Biochemist: The target is a response regulator from Pseudomonadota, possibly just one domain of it.

Target sequence: MVLDDDPFVTDLVSRELRNASYRIRVANDVDAAFELLTCHQVGVVLSDQSMPKLTGTEFLGRVKQLYPQTVRLLFSAYRNFELATAAINLGAVHHFLTKPWNPNELNQLIAQAFTTHARMAWRSPACSNELALSLCRKAPTS

Starting nanobody: QVQLVETGGGLVQPGGSLRLSCTASGFPVKDYIMTWYRQAPGKQRELVAVIIRIFNPTNYTDSVRGRFTISRDNTKNMVYLQMNSLKPEDTAVYYCNVLTSHSWGQGTQVTVSS

Predicted complex (target, then binder):
Amino acid sequence: MVLDDDPFVTDLVSRELRNASYRIRVANDVDAAFELLTCHQVGVVLSDQSMPKLTGTEFLGRVKQLYPQTVRLLFSAYRNFELATAAINLGAVHHFLTKPWNPNELNQLIAQAFTTHARMAWRSPACSNELALSLCRKAPTS
Amino acid sequence: QVQLVETGGGLVQPGGSLRLSCTASGFPVKDYIMTWYRQAPGKQRELVAVIIRIFNPTNYTDSVRGRFTISRDNTKNMVYLQMNSLKPEDTAVYYCNVLTSHSWGQGTQVTVSS
């Protein structure tokens, strides 16, 4: 999943990852992102840092508590580099990518993130909320 | 004027149950992602449960999964936390909030002790 309040950024990331072997879901706000996380099996989240309601590090901190098997990646402008490094050291974020980004670096990071996700998912296959998954299975999603 | 008031805390024995209530005013809970947090003495406030706007899907932290249930009543504008099989580790002040809010109510104390 890619979370950024700028649709241009989410469209650009989606096009750069178009040929990847994984499905890309887009969220343009934190509320939509949590709806996707609860209703779908999301292996990797790439979140922008600068967002109106929650910062990326605040959002990813909540993801860590509720969706511990989801790999948490931060998208940050260069001026936020020290904050991103601190978030990694505190364990809130697995890795970060600076804006602007190199497409090859983005593809490599996402591929590595899915390898990490597979190890985490194997450890806790039954940790998803079964009631939430039941309700989401009634929705027309693929 | 937006307010959230937590009630229903108390002293219970291990293995007991409590139902916490959150009364919302100034906004309809049906339109927001609602959460429960808890804060034990000397610890950081931690997220416990979430309920999503559409079809009410829920999720929980691993420490409470299968024991706690978040729900809401849109006609009464209330959010609930049903807590079963309570353990001493569940002793904390419990807070209800909107997912994106940084403002906190007074909370309600839950104490699990024999």

Structural biologist: All the structures and binding effects here are predicted by computation rather than measured.

Biochemist: Numbering sequentially along each chain, what does I52T/L99F do to the nanobody?

Structural biologist: I52 in CDR2 rests against target F34, E35 and T38, while L99 in CDR3 touches F34 and makes a backbone hydrogen bond to target R62. The variant is about level by the score, so the starting design remains the current lead. T52 gives up E35, while F99 packs against target F34, L54, F59 and R62. A loss and a gain may cancel.

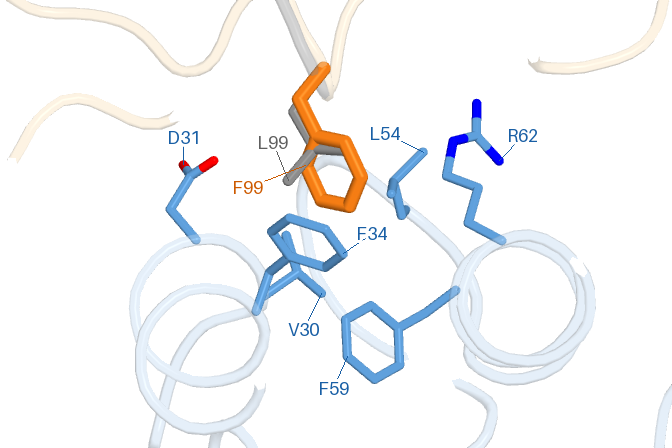
L99F near target F34, L54, F59 and R62, with the old side chain gray, the new one orange and target residues blue. Here and below, any dashes link polar atoms that lie close in one sampled model; the text follows the consensus of the predictions, so the two can differ.

Biochemist: What about F55I/N59D, both in CDR2?

Structural biologist: F55 has no steady contact. N59 lies against target Y67 and hydrogen-bonds to the backbone of target L66. The pair is expected to help and becomes the current lead. I55 also lacks a steady partner, while D59 hydrogen-bonds to Y67. A carboxylate is a good acceptor, which may explain the gain, but neither replacement is isolated.

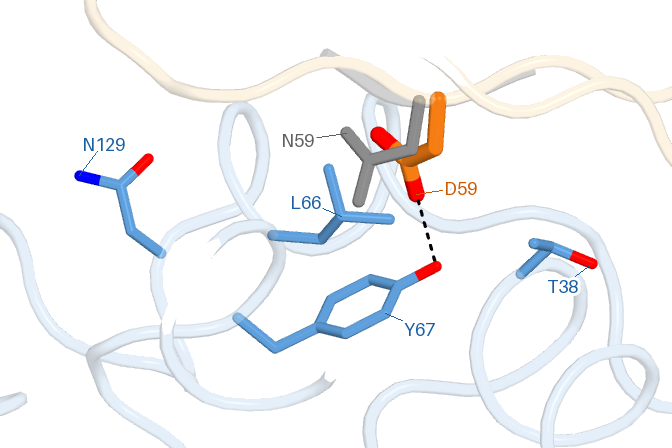
N59D near target T38, L66 and Y67.

Biochemist: And P57W?

Structural biologist: P57, in CDR2, only grazes target T38. The variant is far inferior by the score. It has no reliable placement on the target, so I can only speculate that tryptophan is too bulky or that the loop needs proline's rigidity.

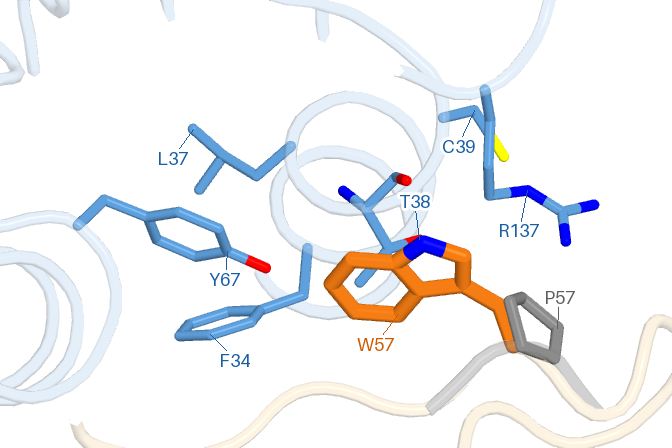
P57W overlaid on the earlier pose, near target T38, C39 and Y67.

Biochemist: How does I33L fare?

Structural biologist: I33, in CDR1, leans on target D31. This replacement is expected to hurt badly, leaving the binding position uncertain. Leucine is the same size but branches farther from the backbone, so shape probably matters here.

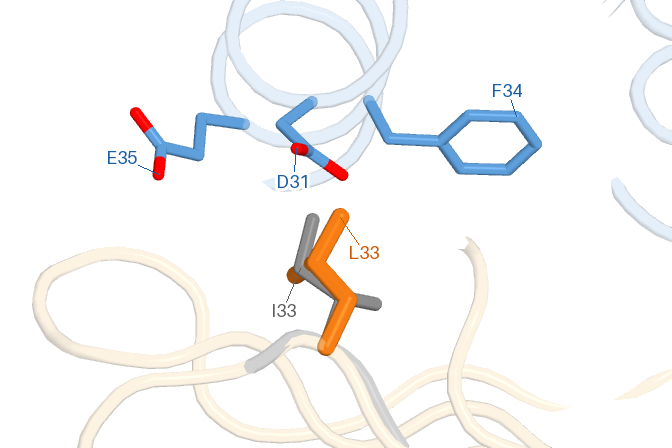
I33L overlaid on the earlier pose, near target D31, F34 and E35.

Biochemist: What happens with I52L/R53L?

Structural biologist: In the current lead, I52 touches target E35 and T38, and its neighbor R53 forms salt bridges with target D31 and E35. The variant is expected to be a much weaker binder, and no dependable complex emerges. Removing a positive charge beside two acidic residues is a plausible cause, though either replacement could contribute.

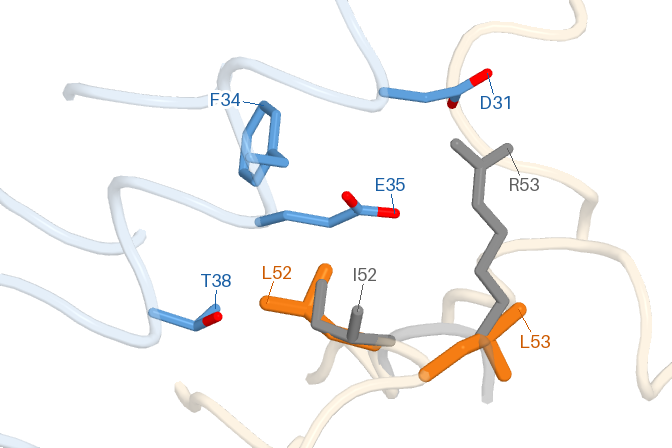
I52L/R53L overlaid on the earlier pose, near target D31, E35 and T38.

Biochemist: And I33L/D59E?

Structural biologist: I33 contacts target D31, and D59 both touches and hydrogen-bonds to target Y67. By the score, this combination is far inferior, with no trustworthy pose. I33L does that alone, so we learn little about D59E.

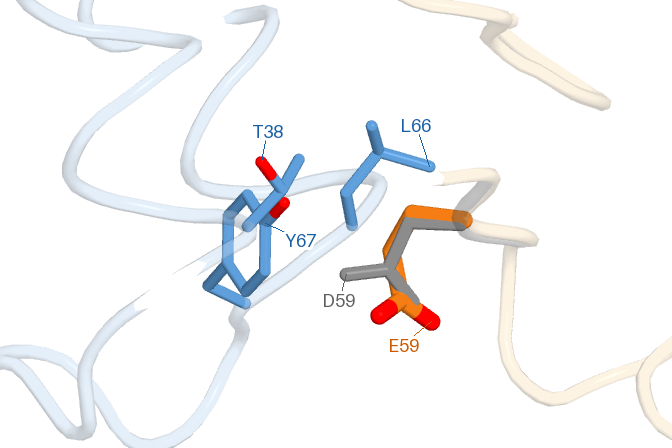
D59E overlaid on the earlier pose, near target T38, L66 and Y67.

Biochemist: What does I52L do by itself?

Structural biologist: I52 sits against E35 and T38 on a target helix. The replacement is expected to hurt. Leucine touches the same two residues, but the binder's R53 loses its salt bridge to D31. The altered branching may nudge the loop, though the contacts don't settle it. The milder drop suggests that R53L adds to the damage in the earlier pair.

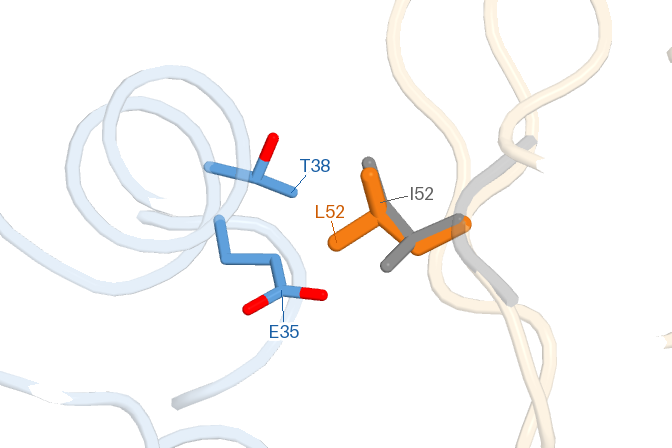
I52L near target E35 and T38, with the old binder overlaid on the new pose.

Biochemist: How about P57E?

Structural biologist: Proline makes just that glancing contact with target T38. With glutamate, the nanobody is expected to be a far weaker binder, and its placement is unresolved. Two very different replacements fare alike, which suggests that proline matters for loop shape.

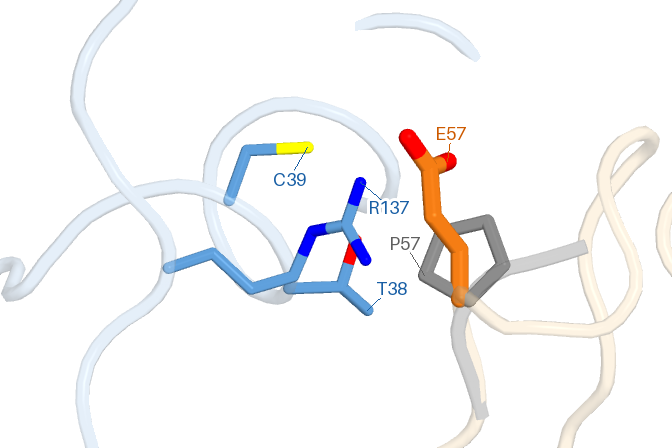
P57E overlaid on the earlier pose, near target T38, C39 and R137.

Biochemist: And L99V?

Structural biologist: L99 packs against target F34. Valine is expected to hurt severely, and no convincing pose remains. The shorter side chain may fail to reach the hydrophobic surface around that ring.

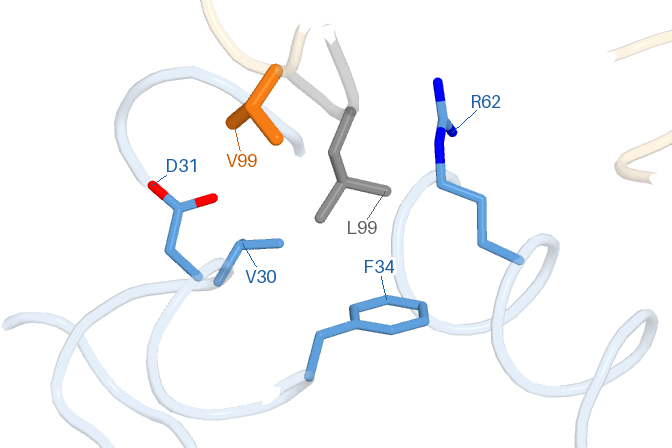
L99V overlaid on the earlier pose, near target V30, F34 and R62.

Biochemist: What comes of I55E?

Structural biologist: I55 has no consistent partner on the target. The variant is superior by the score and becomes the current lead. E55 hydrogen-bonds to target S128 and touches L131, so a polar group may make use of a previously idle position. The binder's R53 again loses its bridge to D31, which suggests that bridge is dispensable.

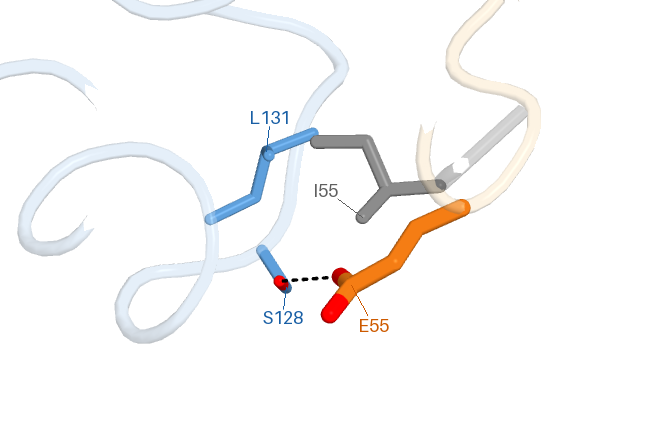
I55E near target S128 and L131, with the old binder overlaid on the new pose.

Biochemist: And D59E alone?

Structural biologist: D59 touches and hydrogen-bonds to target Y67, and now also forms a salt bridge with target R123. We can expect a weaker binder from this replacement. E59 still touches Y67 but loses both polar interactions. The charge is unchanged, so the extra methylene probably puts the carboxylate out of position.

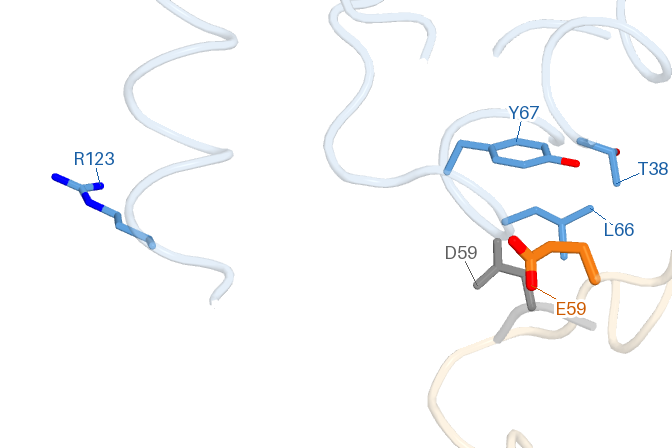
D59E near target L66, Y67 and R123.

Biochemist: What about I33R/I54V?

Structural biologist: I33 rests on target D31, and I54, in CDR2, on target L131. Together the replacements are expected to hurt greatly, with no credible arrangement of the complex. Arginine might seem to suit the nearby acids, but its length may disrupt the packing. Valine may also lose reach, and I can't separate the two effects.

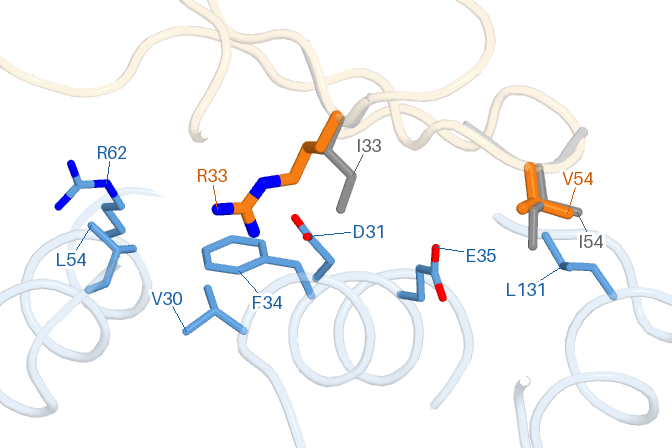
I33R/I54V overlaid on the earlier pose, near target D31, E35 and L131.

Biochemist: How does L99F do on its own?

Structural biologist: L99 touches only F34 on the target. This variant is expected to be a stronger binder and takes over as the current lead. F99 packs against target F34, L54, F59 and R62, and its backbone hydrogen-bonds to R62. Elsewhere, the binder's I33 and R53 gain contacts with E35, and its V50 with F34. The ring likely fills a hydrophobic patch that leucine only partly covers. I52T may have masked this benefit earlier, though the background differs.

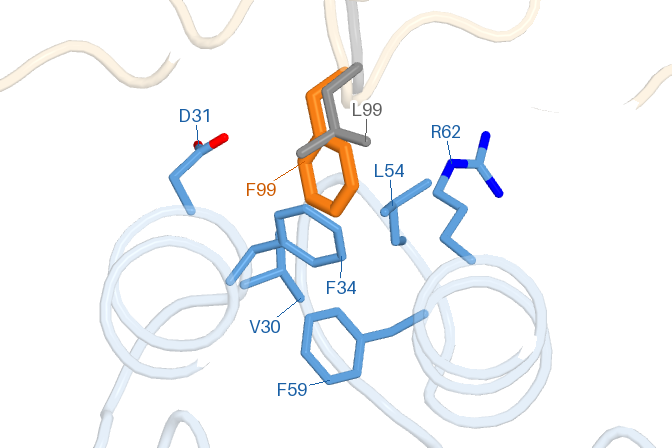
L99F near target F34, L54, F59 and R62.

Biochemist: And F99E?

Structural biologist: F99 occupies that patch of target F34, L54, F59 and R62. Glutamate is far inferior by the score and gives no reliable pose. Even with R62 nearby, burying a charge among hydrophobic residues is probably too costly.

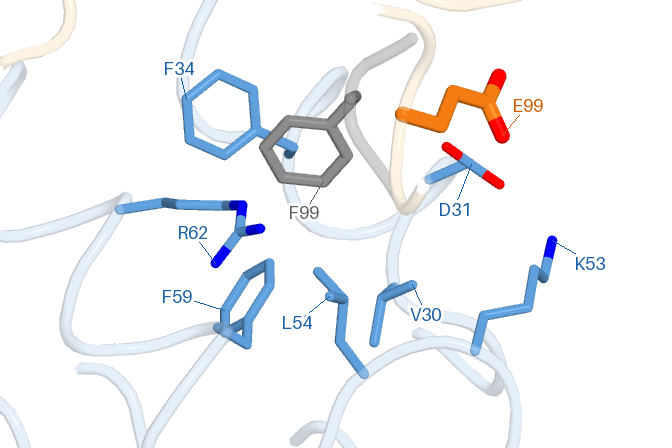
F99E overlaid on the earlier pose, near target F34, L54, F59 and R62.

Biochemist: What does R53H do?

Structural biologist: R53 holds target E35 through a salt bridge, packing and a backbone hydrogen bond. The replacement is expected to hurt sharply, leaving the docking in doubt. Histidine is shorter and mostly neutral, so it probably cannot sustain the salt bridge.

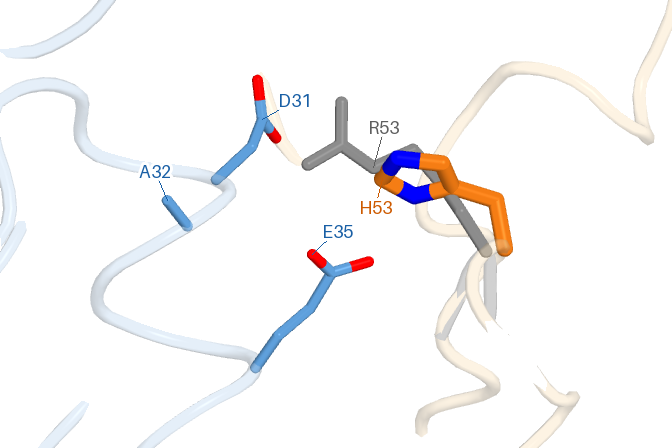
R53H overlaid on the earlier pose, near target D31, A32 and E35.

Biochemist: And I33L/S101N?

Structural biologist: I33 now contacts target D31 and E35, while S101, in CDR3, just brushes target R62. A much weaker binder is expected, again without a settled pose. Given the earlier I33L result, leucine could account for this, so S101N remains unjudged.

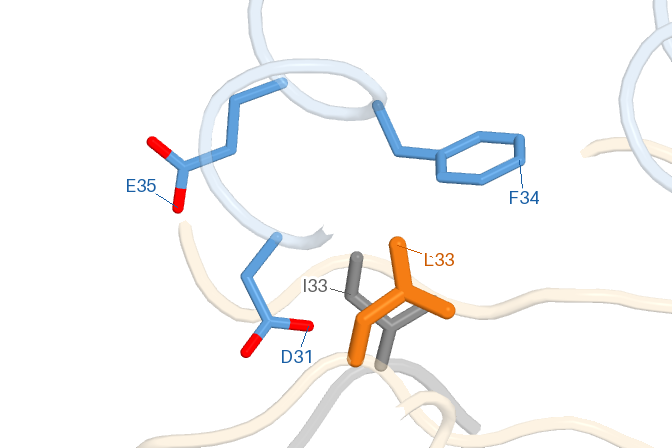
I33L overlaid on the earlier pose, near target D31, F34 and E35.

Biochemist: Which design comes out best overall?

Structural biologist: The one carrying F55E/N59D/L99F relative to the start. It is far superior to the starting nanobody by the score, and its interface is predicted with confidence.

Final sequence: QVQLVETGGGLVQPGGSLRLSCTASGFPVKDYIMTWYRQAPGKQRELVAVIIRIENPTDYTDSVRGRFTISRDNTKNMVYLQMNSLKPEDTAVYYCNVFTSHSWGQGTQVTVSS

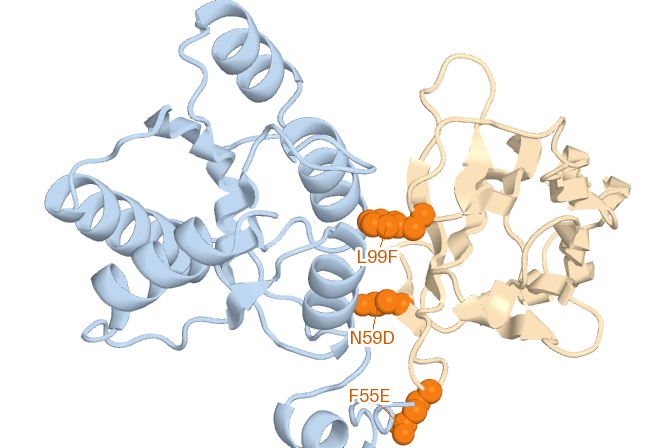
The whole final complex, with the target pale blue, the binder pale orange and side chains that differ from the start as orange spheres.

Biochemist: So what does this target want from a binder?

Structural biologist: The predictions favor a large hydrophobic ring at binder position 99, against target F34, L54, F59 and R62. Along the helix bearing target D31, E35 and T38, they favor isoleucines at binder positions 33 and 52 and arginine at 53 to pair with E35. Position 59 does better with aspartate than glutamate beside target Y67, and proline is preferred at 57. Glutamate is favored over isoleucine at 55, though its contacts do not persist in the final model.

Unvaried positions complete the modelled interface. The binder's Y37 hydrogen-bonds to target R62 and its H102 to target E58. Its L47 and V50 cover target L66, its T100 meets target K53 and L54, and its D62 pairs with target R123.

The predictions argue against shrinking or charging binder position 99, removing the arginine at 53, or replacing the proline at 57. They also caution against seemingly conservative swaps, namely leucine at 33 or 52 and glutamate at 59, where branching and length appear to matter as much as chemical class.